# Side-chain swaps in a minibinder against a Tessaracoccus TetR/AcrR regulator

The starting design is a 63-residue minibinder that lays two helices, joined by a short loop, against a TetR/AcrR family transcriptional regulator from Tessaracoccus. All structures here, and all calls on whether a swap strengthens, weakens or preserves binding, are computed rather than measured.

Target sequence: MTRAAPMPPEQRRAAIVDAALDLMEANGPELTTRMVAEAAGVAEGTIFRVFPTLPDLLGATYSEFLSRERLMVSLEAVELGDTLESKTLGCVRGIVDYFSHIHSVLPPPKHESAPSPNAACVRDAHKERFADLRDWVVATISPHTDELTISPENYSHFLKALAMGMAMARPGGLTPEDITRFALDGARRKDLP

Starting binder: MDLKKFVDKKMLKAFKEVLKLDNKSFEEDYKVVKALTKDKEALKILEEISKQMKSQLKKLEKQ

A model of the two together, with the target as the first chain:
Amino acid sequence: MTRAAPMPPEQRRAAIVDAALDLMEANGPELTTRMVAEAAGVAEGTIFRVFPTLPDLLGATYSEFLSRERLMVSLEAVELGDTLESKTLGCVRGIVDYFSHIHSVLPPPKHESAPSPNAACVRDAHKERFADLRDWVVATISPHTDELTISPENYSHFLKALAMGMAMARPGGLTPEDITRFALDGARRKDLP
Amino acid sequence: MDLKKFVDKKMLKAFKEVLKLDNKSFEEDYKVVKALTKDKEALKILEEISKQMKSQLKKLEKQ
Repeated sequence: MTRAAPMPPEQRRAAIVDAALDLMEANGPELTTRMVAEAAGVAEGTIFRVFPTLPDLLGATYSEFLSRERLMVSLEAVELGDTLESKTLGCVRGIVDYFSHIHSVLPPPKHESAPSPNAACVRDAHKERFADLRDWVVATISPHTDELTISPENYSHFLKALAMGMAMARPGGLTPEDITRFALDGARRKDLP
Repeated sequence: MDLKKFVDKKMLKAFKEVLKLDNKSFEEDYKVVKALTKDKEALKILEEISKQMKSQLKKLEKQ
């Protein structure tokens, strides 16, 4: 294992948070300072000097997890294709991914007290991501407005409701493809020549 | 979801706030969708989702 050279305090802090976030996404919220130090390539004492307690580290990691920048990076990776159908599927997958991830890491760990992020701050950040998801769907779907019976903004509400439900409730083994078909059946213009 | 070993009330509160927001956001979207489409199959799926999300929140609020 090769340790990084000393870096500016702000870059060191960001590297530690990035490592913690990667671990949280892979393993859930049960992290130790030792695990994070190993992943970040630093000594455990370095973690402690930046984040005096584990709750401080995990609070910063939750803030990064819910950041707009992190969401937009994930959405930019979604394969969209060129058609209303393929873009709808991409939008559904992006929304499902977001809600699945946040609901996989928020339940409290069963063995130790997790850090105490401010509940209102977590709620407000999550709510802001709803607007970011909406804007992304609208931008993705807008070239296909003529194929829909409703506006792209209203279509985004339809997709979010179905995709959120799939991510959280998982009724009847629904897949992103099922959700896509339901959305298109409900909102696709059906006028024939 | 098994919460019988949960010991951190502040994390539980954060989780409850997220679930409340998700339920509220879902119901707002569902209201919009009901006004815009008559597709019975989509509306049936959304009704089932509504019931399951409400049930999850009720279980959590009893903790």

Binder helix 1 begins beside the target's proline-rich loop, around P108 to P117. It then sets L21 against target R123, H126, K127 and F130, and pairs D29 with target K160 in a salt bridge. The binder's loop turns beside target D185 and G186, and helix 2 runs back over target F182, F158, L162 and M168. Every swap is in the binder, and every residue numbered 99 or higher belongs to the target. The parent sequence is the best design at the time a variant is made.

## D8W/M11I

D8W/M11I is expected to reduce affinity, so the parent sequence stays. Binder D8 only grazes target A114, P115 and S116, whereas the tryptophan rests on P108 and P109. At position 11, isoleucine gives up methionine's contacts with target P108 and P117 and gains a backbone hydrogen bond to S116.

Elsewhere, binder K4 reaches target E112, but F6, L19 and M53 lose target P108, H103 and M164, respectively. Those losses may outweigh the gains, though neither swap can be singled out.

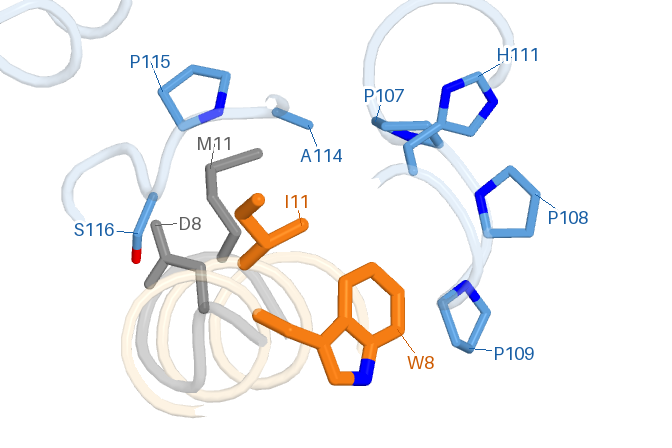
D8W/M11I beside target P108, P109, P115 and S116, with old side chains in gray, new ones in orange and target residues in blue. Throughout, dashed lines are the polar contacts of just the one model drawn; the text follows the consensus of the predictions, so the two can differ.

## L19K/D39L

The predicted effect of L19K/D39L is strongly negative, and the pair is dropped. In the parent sequence, L19 leans on target H103, while D39 hydrogen-bonds to the backbone of target G186. The variant cannot be placed reliably on the target. Adding charge at a packing position and removing a hydrogen-bonding side chain are both plausible costs.

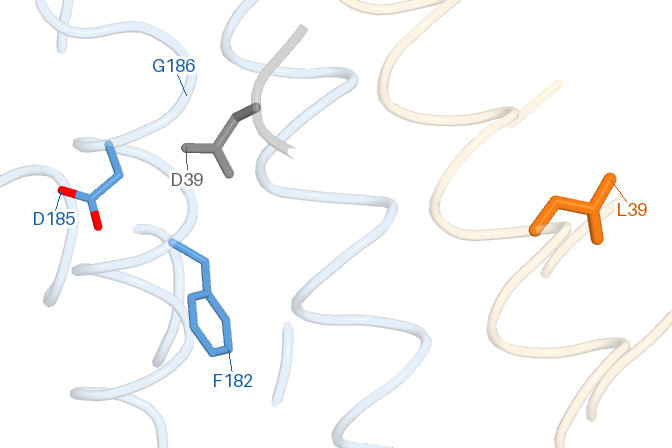
D39L near target F182, D185 and G186, with the variant laid onto the earlier design's pose.

## F26L/I45V

F26L/I45V is expected to reduce affinity sharply and is not kept. Binder F26 normally covers target A161 and M164, and I45 meets target F182. Both swaps shrink a hydrophobic side chain, which could leave a gap. With no dependable model of the bound variant, this result alone cannot show which swap matters.

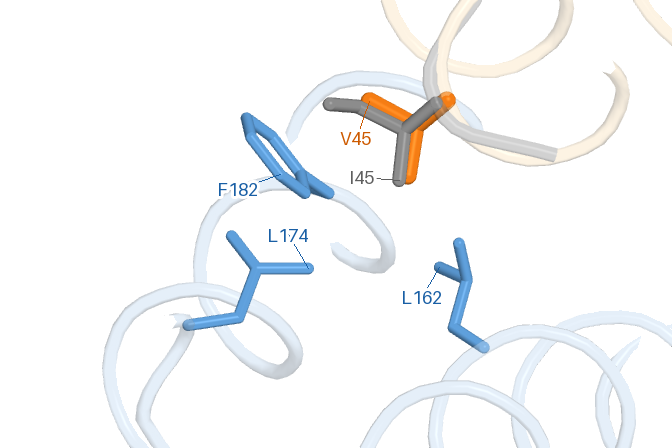
I45V with target L162, L174 and F182.

## D8S/T37A

For D8S/T37A the predicted effect is negative, leaving the parent sequence unchanged. Binder D8 has little contact to lose, but T37 hydrogen-bonds to the backbone of target G186. Alanine has no hydroxyl, so a weaker anchor for the binder's loop is one possibility. The variant's placement is uncertain, however, and the serine may contribute too.

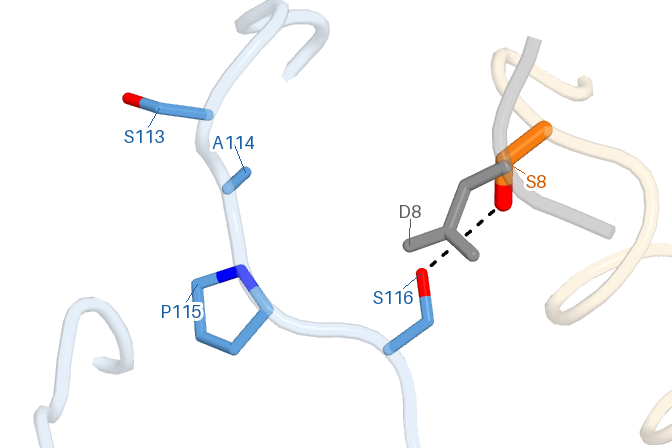
D8S beside target S113, A114, P115 and S116.

## D39T

On its own, D39T is expected to reduce affinity, so the aspartate stays. Binder D39 lies near target D185, and removing one of two neighboring negative charges looks attractive. But D39 also sits against D185 and G186 and hydrogen-bonds to the G186 backbone. Threonine may fail to reproduce that fit, although no clear binding mode emerges to confirm it.

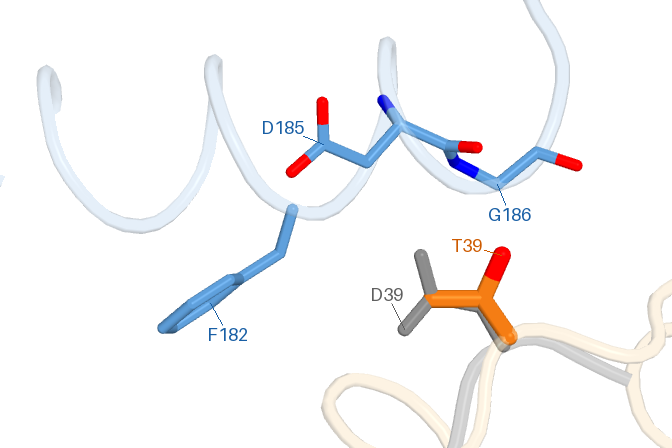
D39T next to target F182, D185 and G186.

## D8N

D8N is expected to enhance affinity and becomes part of the parent sequence. Where aspartate only brushes target A114, P115 and S116, asparagine settles against P109. Binder M11 loses target P115, and L19 loses target H103. A neutral amide of about the same size may suit this proline-rich surface better than a carboxylate, which is costly to shield from water.

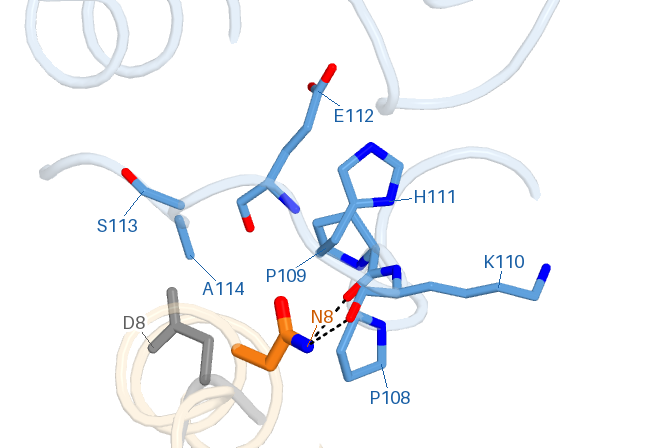
D8N alongside the target stretch from P108 to A114.

## D22F

The predicted effect of D22F is negative, and the D8N design remains the parent sequence. Binder D22 hydrogen-bonds to target H103 and H126 and touches M168. Phenylalanine gives up those bonds to lie among target F99, I102, H126, F130 and M168.

Further along, binder D29 gains target A161 and T37 gains F158, while K13 and E17 lose their packing against target A119 and R123. In this background, the added hydrophobic contact apparently does not repay what is lost.

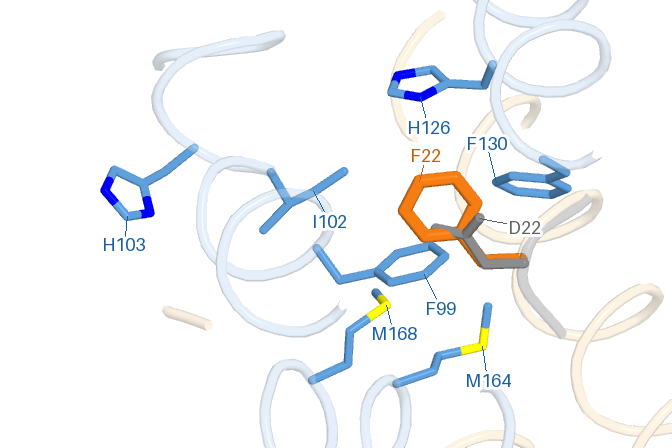
D22F among target F99, I102, H103, H126, F130 and M168.

## L46D

A large drop in affinity is expected from L46D, which is discarded. Binder L46 rests on target A161 and L162, a nonpolar patch, and the variant finds no convincing bound arrangement. The likely problem is burying a negative charge against side chains that cannot compensate for it.

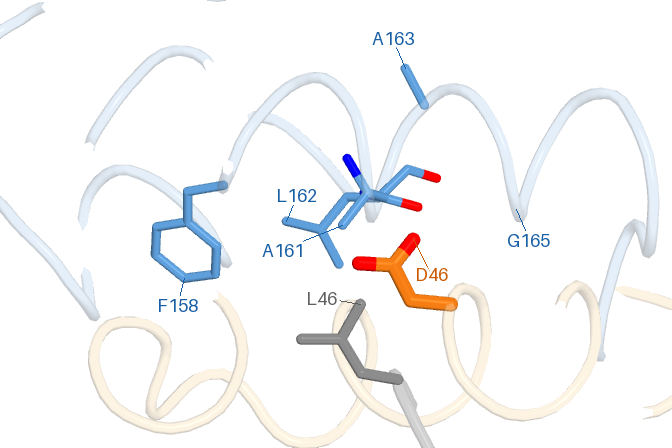
L46D near target F158, A161, L162 and G165, with the variant laid onto the earlier design's pose.

## V32I/I45V

V32I/I45V is expected to enhance affinity greatly, and both swaps join D8N in the parent sequence. The partners do not change: binder position 32 still meets target H157, and position 45 still meets F182. The contacts therefore do not explain the gain, though one more carbon at 32 and one fewer at 45 might seat the helices better.

Neither swap earns the credit alone. Since V45 is acceptable here, F26L becomes the likelier culprit in the earlier F26L/I45V variant.

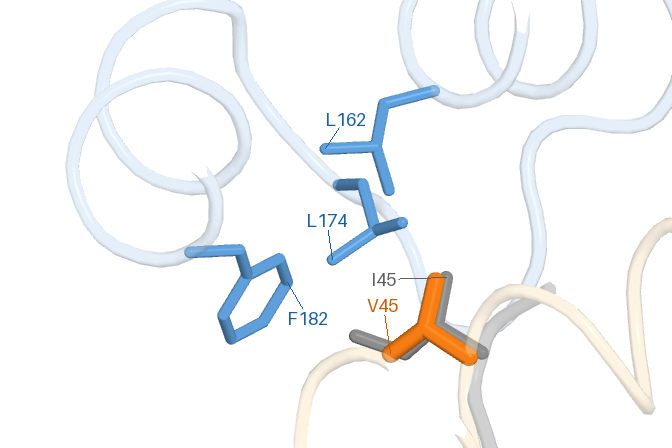
I45V shown against target L162, L174 and F182.

## M11G/D22F

With M11G/D22F, the predicted effect is strongly negative, and neither swap is adopted. In the current parent sequence, M11 touches target L106, P108, P109, S116 and P117, and D22 still bonds to H103 and H126. Glycine removes the methionine side chain and tends to destabilize helices, while phenylalanine cannot make the histidine bonds. These costs may add up, but the modelled complex is too uncertain to tell.

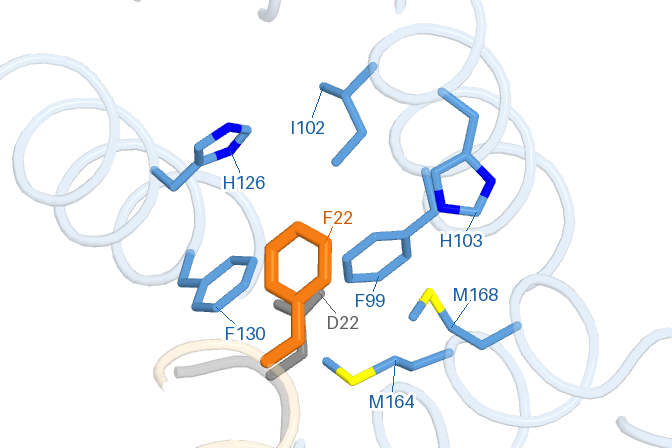
D22F with target F99, H103, H126, M164 and M168.

## L46F

L46F is expected to reduce affinity substantially, so leucine is retained. The ring contacts the same target residues, A161 and L162, but neighboring binder A42 loses target F158. The extra bulk may prop helix 2 away from the surface. Together with L46D, this suggests that the site needs a particular size and shape as well as nonpolar character.

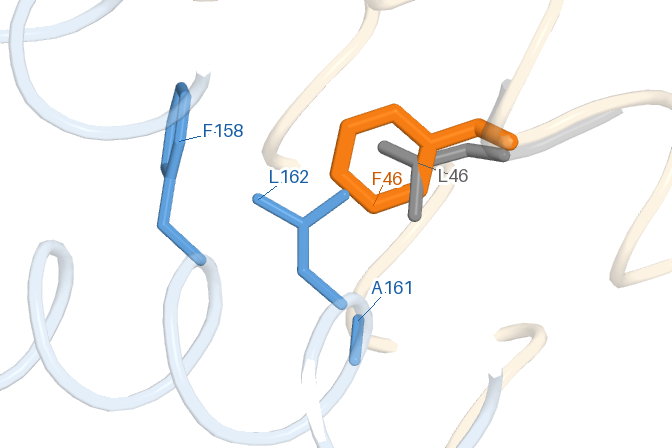
L46F beside target F158, A161 and L162.

## D22F/A42L

The predicted effect of D22F/A42L is positive, and both swaps enter the parent sequence. Binder A42 touches only target F158, whereas leucine spans F158, L162 and F182. F22 again trades the histidine hydrogen bonds for packing among target F99, I102, H126, F130 and M168.

Binder E17, D29 and L36 pick up target A119, A161 and F158, respectively, and D39 no longer holds its charge close to D185. Binder M11 loses target L106, and M53 loses M168. Because D22F alone is unfavorable in an earlier background, better filling by L42 is a tempting explanation. A42L is not tested alone, though, and F22 may behave differently alongside I32 and V45.

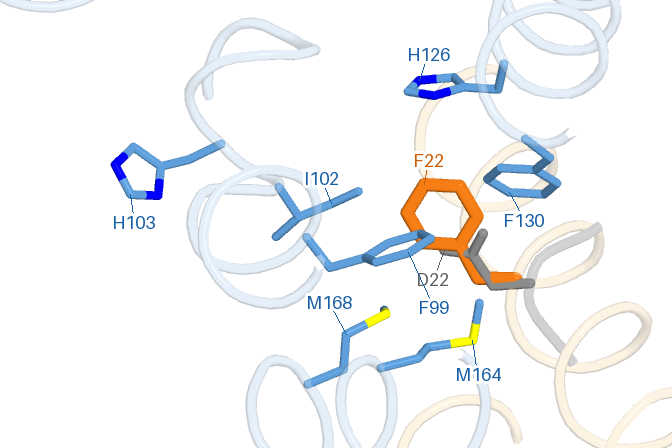
D22F amid target F99, I102, H126, F130 and M168.

## I32V/L42I

I32V/L42I is expected to reduce affinity by a wide margin and is set aside. Binder position 32 keeps target H157 on returning to valine. I42 keeps target F158 and F182 but no longer reaches L162.

In the binder's loop, T37 loses its hydrogen bond to target G186 and D39 loses its packing there. New contacts from D29 to target K160 and from I49 to A169 do not appear to compensate. Isoleucine branches nearer the backbone than leucine and may fit poorly, but undoing V32I could also matter.

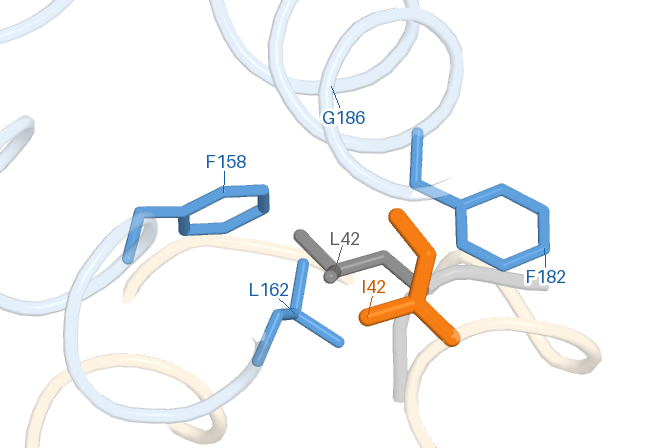
L42I with target F158, L162, F182 and G186.

## K10Y/L42M

K10Y/L42M has a negative predicted effect, so the parent sequence holds. Binder position 10 only skims target S116, as either lysine or tyrosine, and M42 meets the same F158, L162 and F182 as leucine. The contacts offer no explanation. Methionine's greater flexibility could carry a cost, but an effect of the tyrosine cannot be excluded.

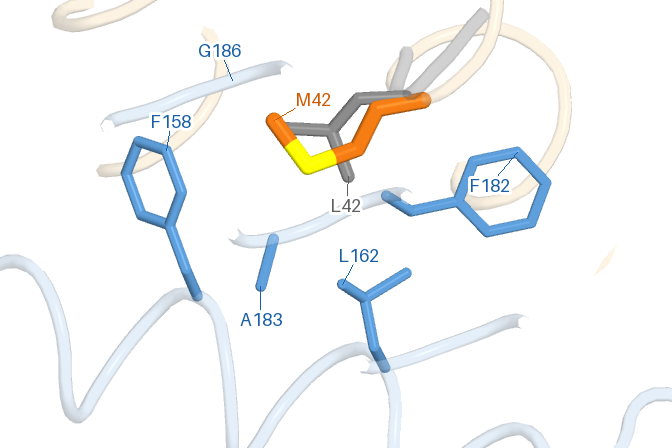
L42M among target F158, L162, F182, A183 and G186.

## M11I/A14F

M11I/A14F is expected to leave affinity about the same and is not carried forward. Binder M11 is by now only loosely in touch with the target loop, while I11 sits against P107 and S116. F14 keeps alanine's contact with target A119 and adds L106, P117 and V122, but binder V18 loses target H126. The gains and the loss may simply cancel.

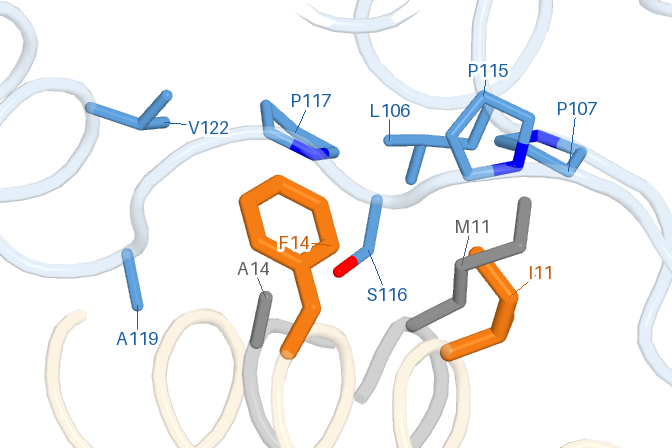
M11I/A14F beside target L106, P107, S116, P117, A119 and V122.

## The best design and what the target wants

The best design carries D8N/D22F/V32I/A42L/I45V. Its predicted affinity is far better than that of the start, and its interface is modelled with confidence.

Final binder: MDLKKFVNKKMLKAFKEVLKLFNKSFEEDYKIVKALTKDKELLKVLEEISKQMKSQLKKLEKQ

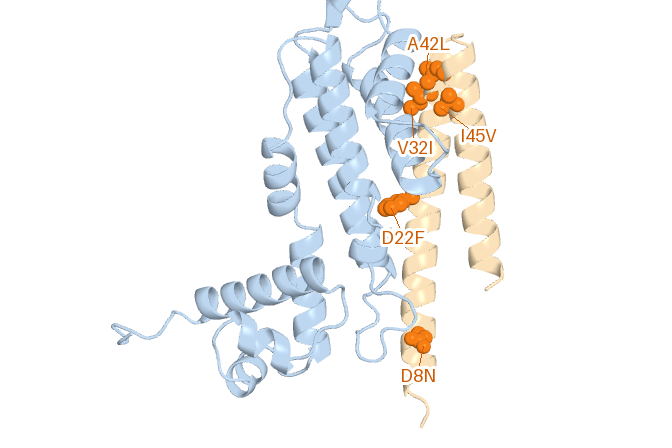
The whole final complex, with the target in pale blue, the binder in pale orange and side chains that differ from the start as orange spheres.

The predictions favor closely fitted aliphatic side chains over target H157, F158, A161, L162 and F182. On the binder, that means leucine at 46, leucine at 42 (introduced together with F22) and the I32/V45 pair. Along helix 1, F15, V18, L21 and F26 supply further hydrophobic packing. An aromatic at 22 reaches target F99, I102 and F130, but is favored only in the design that also has I32, L42 and V45.

The modelled polar anchors are binder S25 and D29 against target K160, D29 against H157, and T37 against the G186 backbone, although none is tested alone. Single swaps favor asparagine over aspartate at binder position 8, and aspartate over threonine at 39.

The clearest things to avoid are a negative charge or an aromatic ring at binder position 46. Paired swaps also argue, less directly, against glycine at 11, leucine at 26, alanine at 37, and isoleucine or methionine at 42. Variants that add aromatic bulk at 8, 10 or 14, near the target's proline-rich loop, bring no predicted benefit.